The target is a bacterial carboxymuconolactone decarboxylase. The site considered here is mostly helical, with a few loop residues, and the binder is an antibody Fv.

Target sequence: MTDTRNSDPGRDARGLEAARQLYRQRLDEIAPALAQMTDDVLFGGLWERPQLSKRDRSLITCTALVALGATEQMATHFPRALENGVTREELVEMITHMAYYSGWPSAVSAAMRAWEILARE

Starting design: VH: QVQLVQSGAEVKKPGASVKVSCKAFGYKRLGVADHWVRQAPGQGLEWVGWILFRDGYTRYAQKFQGRVTMTRDTSISTAYMELSRLRSDDTAVYYCARVVPGSFGYPGIYWGQGTMVTVSS VL: DIQMTQSPSSVSASVGDRVTIACQASQSIVSNLNWYQQRPGKAPQLLIYKASNLESGVPSRFSGSGSGTDFTLTINSLQPEDFATYYCQQDFDDTWTFGGGTKLEIK

The two are predicted to dock like this:
Amino acid sequence: MTDTRNSDPGRDARGLEAARQLYRQRLDEIAPALAQMTDDVLFGGLWERPQLSKRDRSLITCTALVALGATEQMATHFPRALENGVTREELVEMITHMAYYSGWPSAVSAAMRAWEILARE
Amino acid sequence: QVQLVQSGAEVKKPGASVKVSCKAFGYKRLGVADHWVRQAPGQGLEWVGWILFRDGYTRYAQKFQGRVTMTRDTSISTAYMELSRLRSDDTAVYYCARVVPGSFGYPGIYWGQGTMVTVSS
Amino acid sequence: DIQMTQSPSSVSASVGDRVTIACQASQSIVSNLNWYQQRPGKAPQLLIYKASNLESGVPSRFSGSGSGTDFTLTINSLQPEDFATYYCQQDFDDTWTFGGGTKLEIK
């Protein structure tokens, strides 16, 4: 029997944002052209095009990340999907769906990453 | 670091058109959205629309649809808003505001100084 | 269209007071709400983005809270430079909608 009130993961919205900023700083240092194009072309360009809503773009992007097993980028895109109006239930259902289409290991990895990123929200 | 300089004040008669410019300094990336917001004397802020600077896609508030045209010239880093069939209630200060999404994980919003447009007979 | 209702339209307060300003969206905008300060004759200045994040250079006496439809700007220990007009603004649906504004006046 354990009675731990300090089992808080120590992660909050500020801690996630700080980790995201450190990731971007490291990317700038090692691959400045990729970092520049990520800001300029991807987020400032593609993501602003009106042909798809930001909600739909987030769901598509998160789906692709699950299929690729790109768990590092989920730290950015899972919270962004919530901000863009994808619900937690929808995100989890997408992960479940993708087990059938992109493989069980990739989906379970995404689920574990989602737990880590989203448990405190 | 980003500076937006707008064209000078305009006095127009009802039925005329006005074209306001907004030139950016200190930032040359194309992955930005330029918004236009107006404020009648003593009144609140009213969104007019935006232009996606790279692609030229536009979205206008329904109130202005059919009377406003937003354009840009990427070679001189300048956005334009043209409002036609002017009425006296179009008298306002017109601001441009540039959104730089994705930069260091935080969007930046930069405002021009405003352009007074007076419509009087 | 997403409607933004801001209250109160004006408030009188003294230096040192705590003031809250409310903003309500007609539908959920999750956390896609910004707060602006505007002095007469000047462009608006961003204070808070995504409901609760302070813009760089904004004093910590400003704070924002809320999600979904109900949002609050709080100014703790008012300073003389805080007497201005405040606007909420949603950016959830690829459009901007501003609240009607709250004029904060010195008592």

H: and L: mark the antibody's heavy and light chains, and unprefixed residues belong to the target. Numbering runs sequentially along each chain. Every structure and binding change described here is a computational prediction, not an experimental observation. Each round is built on, and compared with, the current lead, meaning the best design so far.

Q: In round 1, what does L:K50H do in CDR-L2?

A: Predicted affinity decreases sharply. L:K50 only grazes E83, and the variant has no reliable pose. Losing a positive charge near that glutamate may matter, but so faint a contact does not explain the size of the drop.

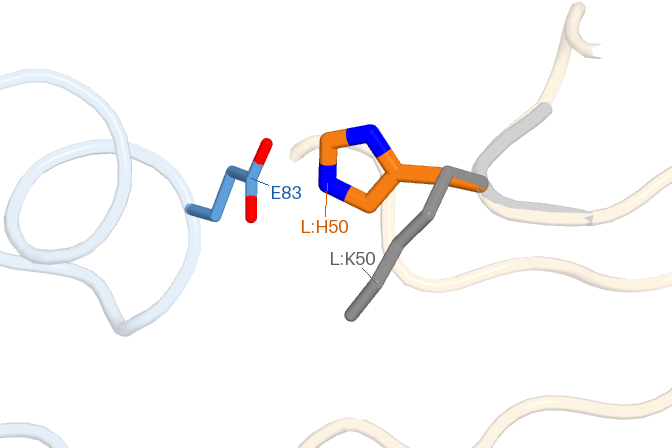
L:K50H beside E83, overlaid on the earlier pose, with the old side chain gray, the new one orange and target residues blue. In every panel, a dashed line is a polar contact in that particular model; the description keeps to bonds found in a majority of the models.

Q: How does H:D55N, in CDR-H2, fare in round 2?

A: It is strongly disfavored by the calculation. H:D55 forms a salt bridge with R49, and the variant cannot be placed with confidence. Asparagine is similar in shape but neutral, which suggests that the charge is what counts.

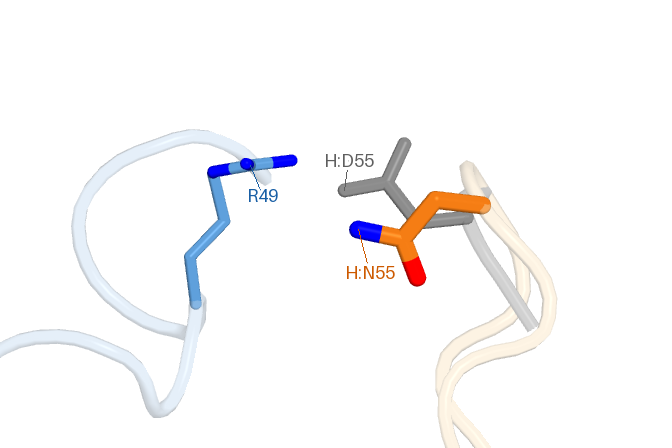
H:D55N with target residue R49.

Q: Round 3 makes H:L52D in the same loop. What follows?

A: The variant underperforms badly in silico. H:L52 rests against E48 and R49, whereas aspartate yields no dependable pose. Leucine probably covers the nonpolar stems of those side chains, a role that suits a charged group poorly.

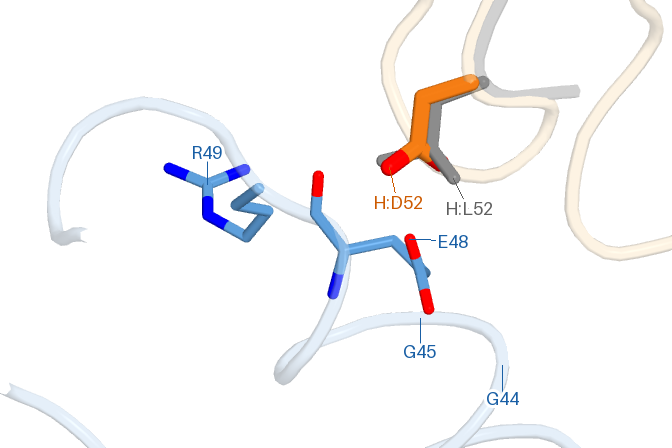
H:L52D overlaid on the earlier pose, near G44, G45, E48 and R49.

Q: What comes of H:Y106P, in CDR-H3, in round 4?

A: Predicted affinity increases, and this variant replaces the start as the current lead. The tyrosine lies against E17 and Q21 and hydrogen-bonds to Q21, while proline hardly reaches either. Elsewhere, H:S103 meets F43, and L:D94 approaches the like-charged E48. These contacts do not readily explain the gain, though proline may restrict the loop to a useful shape.

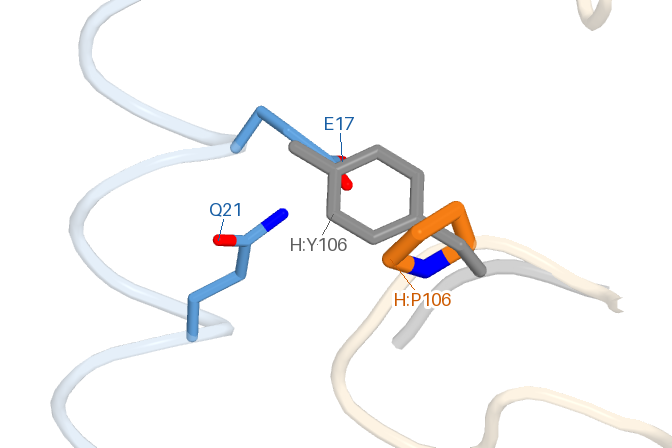
H:Y106P with E17 and Q21.

Q: Round 5 puts L:F92K into CDR-L3. How does the model respond?

A: The mutation is expected to hurt considerably. L:F92 lies over N84 and G85, and with lysine no convincing pose emerges. A flat ring plausibly covers the backbone around a glycine better than a flexible, charged chain can.

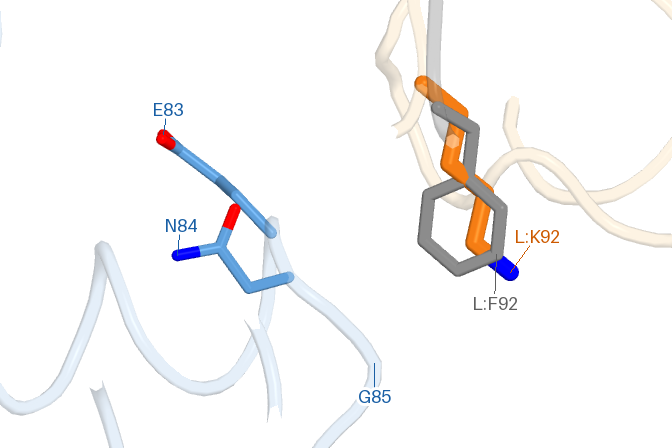
L:F92K with E83, N84 and G85.

Q: Round 6 pairs H:A33K in CDR-H1 with H:S103Y in CDR-H3. What is the result?

A: The pair is predicted to boost binding, and both mutations are carried forward. H:A33 has no lasting contact, but lysine reaches E48 to pack and form a salt bridge, despite the positive K54 nearby. H:S103 touches F43 and hydrogen-bonds to D39 and R80. Tyrosine spreads across T38, F43 and T76, with a hydrogen bond to H77 and backbone hydrogen bonds to D39 and R80, while H:F104 gives up T38 and T76. The new charge pair, the broader packing or both could be responsible.

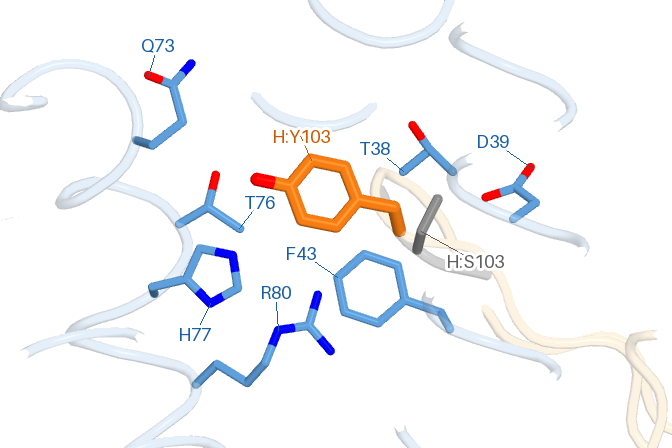
H:S103Y among T38, D39, F43, T76, H77 and R80.

Q: What does H:F104Y, in CDR-H3, do in round 7?

A: Predicted affinity is essentially unchanged, so the current lead stays. H:F104 contacts Y23, R24 and L27 and shares a backbone hydrogen bond with Q21. Tyrosine contacts R20, Y23, R24 and T76, and H:Y103 gains a hydrogen bond to Q73. The exchange appears roughly even.

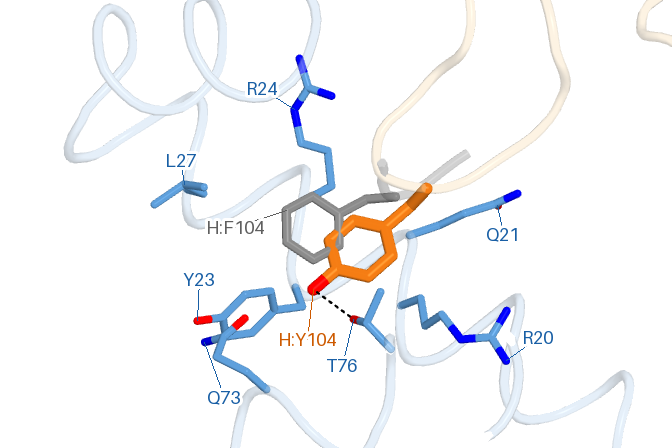
H:F104Y with R20, Q21, Y23, R24, L27 and T76.

Q: How does H:L52K, in CDR-H2, perform in round 8?

A: It is predicted to diminish binding greatly. Where leucine leans on both E48 and R49, lysine concentrates on E48, adding a salt bridge and a hydrogen bond to its backbone. However, the bridge from H:D55 to R49 disappears, as does the packing of H:Y57 on R49 and of H:K33 on E48. Both charges fare poorly here, suggesting that a nonpolar residue best supports its neighbors' contacts.

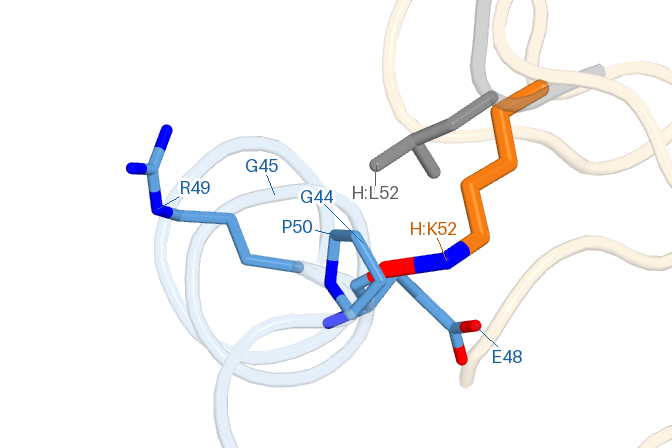
H:L52K with G44, G45, E48, R49 and P50.

Q: Round 9 combines H:R29T in CDR-H1 and H:R54N in CDR-H2. What happens?

A: Predicted affinity decreases. H:R29 sits against Q36 and D40, and H:R54 forms a salt bridge with D40, but neither replacement holds a steady contact. The backbone hydrogen bonds from H:L30 and H:G31 to D40 also go. New light-chain contacts with E17 apparently cannot offset the looser hold on D40, although the cost cannot be assigned to either mutation alone.

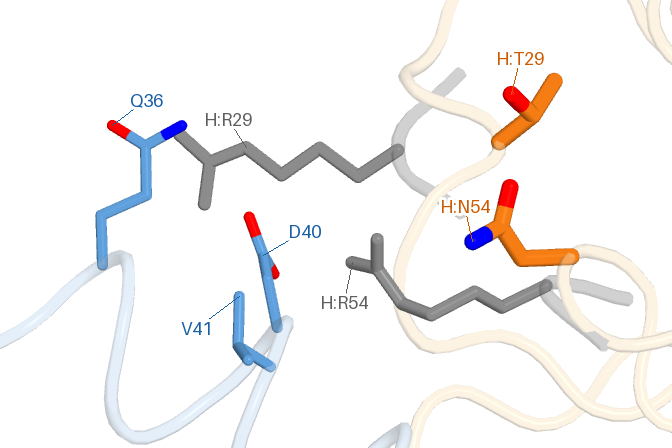
H:R29T and H:R54N with Q36, D40 and V41.

Q: What is the effect of L:V30R, in CDR-L1, in round 10?

A: The calculation shows no clear preference, and valine stays. L:V30 touches E83, while arginine also covers G85 and hydrogen-bonds to the backbones of L82, G85 and V86. H:Y103 loses its backbone hydrogen bond to R80. The new bonds may only repay that loss and the cost of immobilizing a long side chain.

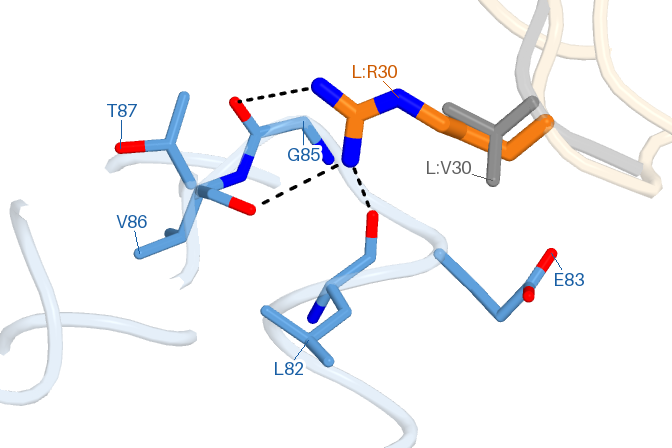
L:V30R with L82, E83, G85 and V86.

Q: Round 11 brings H:G105R to CDR-H3. How does it compare?

A: It outperforms the current lead in silico and takes its place. Glycine merely brushes E17 and Q21. Arginine forms a salt bridge with D28, hydrogen-bonds to the backbone of P32, lies along A35 and Q36, and makes a backbone hydrogen bond to D39. Its aromatic neighbors adjust, with H:Y103 trading T38 and R80 for R24, and H:F104 trading Y23 for A35. Arginine's length and charge seem to suit this acidic helical stretch.

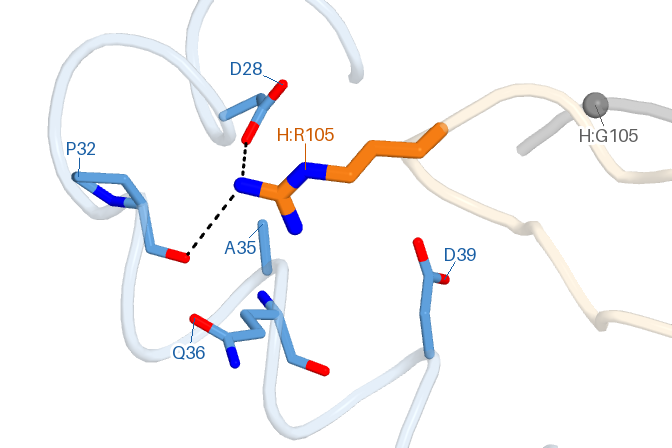
H:G105R with D28, P32, A35, Q36 and D39, the old binder overlaid on the new pose.

Q: In round 12, what do H:R29H and H:G31R do together in CDR-H1?

A: They are heavily disfavored by the calculation. H:R29 by now has a salt bridge with D40, which histidine scarcely reaches. H:R31 presses against D40 and V41 but lacks glycine's backbone hydrogen bond to D40. H:L30 and H:R54 also lose their bonds to D40, although H:R105 gains a salt bridge there. Disruption of this network is the likely cause, and either mutation could contribute.

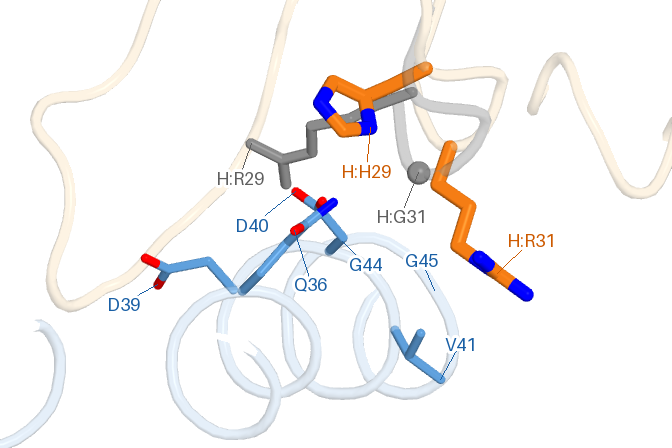
H:R29H and H:G31R with Q36, D39, D40 and V41.

Q: Round 13 joins H:R54I in CDR-H2 with H:R105S in CDR-H3. What is the outcome?

A: The combination is expected to hurt. Isoleucine gives up the D40 salt bridge and only skims the surface, and H:L30 and H:G31 lose their hydrogen bonds to D40. Serine bonds to D39 but lacks arginine's contacts with D28, P32, A35 and Q36. Removing positive charge from two acidic spots probably accounts for the decline, in unknown shares.

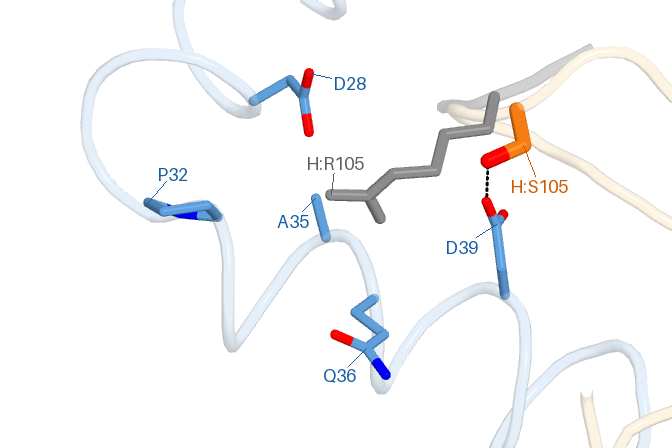
H:R105S with D28, P32, A35, Q36 and D39.

Q: What does H:G31N, in CDR-H1, do in round 14?

A: It underperforms the current lead in silico. In place of glycine's backbone hydrogen bond to D40, asparagine bonds to that residue's backbone and touches G44 and G45. The pose shifts, parting H:L30 and H:R54 from their bonds to D40, and H:L52 from R49. The same losses occur in round 12, suggesting that a side chain here crowds the interface.

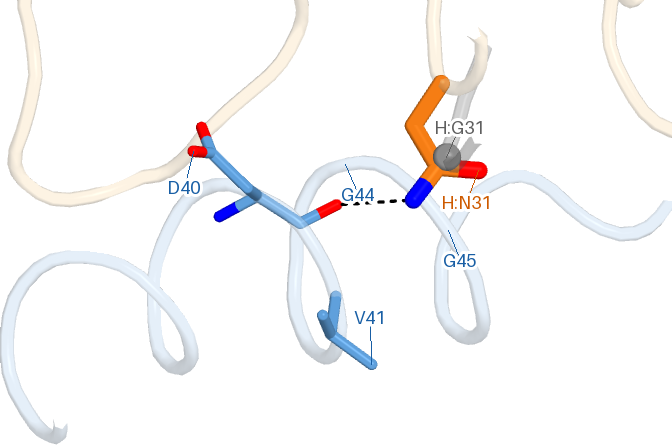
H:G31N with D40, V41, G44 and G45.

The best design overall is the one from round 11. It carries H:A33K, H:S103Y, H:G105R and H:Y106P, has a confidently modelled interface, and far exceeds the start in predicted affinity.

Final design: VH: QVQLVQSGAEVKKPGASVKVSCKAFGYKRLGVKDHWVRQAPGQGLEWVGWILFRDGYTRYAQKFQGRVTMTRDTSISTAYMELSRLRSDDTAVYYCARVVPGYFRPPGIYWGQGTMVTVSS VL: DIQMTQSPSSVSASVGDRVTIACQASQSIVSNLNWYQQRPGKAPQLLIYKASNLESGVPSRFSGSGSGTDFTLTINSLQPEDFATYYCQQDFDDTWTFGGGTKLEIK

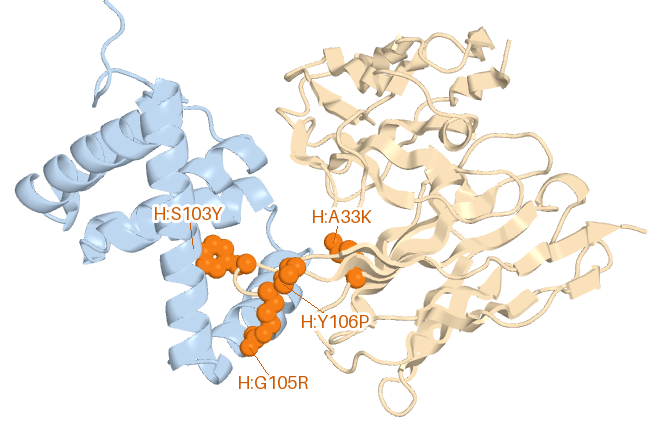
The final complex, with the target pale blue, the binder pale orange and the side chains that differ from the start as orange spheres.

The predictions favor a binder that matches this target's charges locally. That means arginine at H:105 for D28, arginines at H:29 and H:54 around D40, lysines at H:33 for E48 and L:50 for E83, and aspartate at H:55 for R49. The evidence for H:29, H:33 and H:54 comes only from paired mutations, as does that for tyrosine at H:103 over F43 and T76.

Between these charges, the predictions favor leucine at H:52, phenylalanine at L:92, either phenylalanine or tyrosine at H:104, glycine at H:31 and proline at H:106. They disfavor charge at H:52, lysine at L:92, added bulk at H:31, and new contacts that come at the expense of the networks around D40 and R49.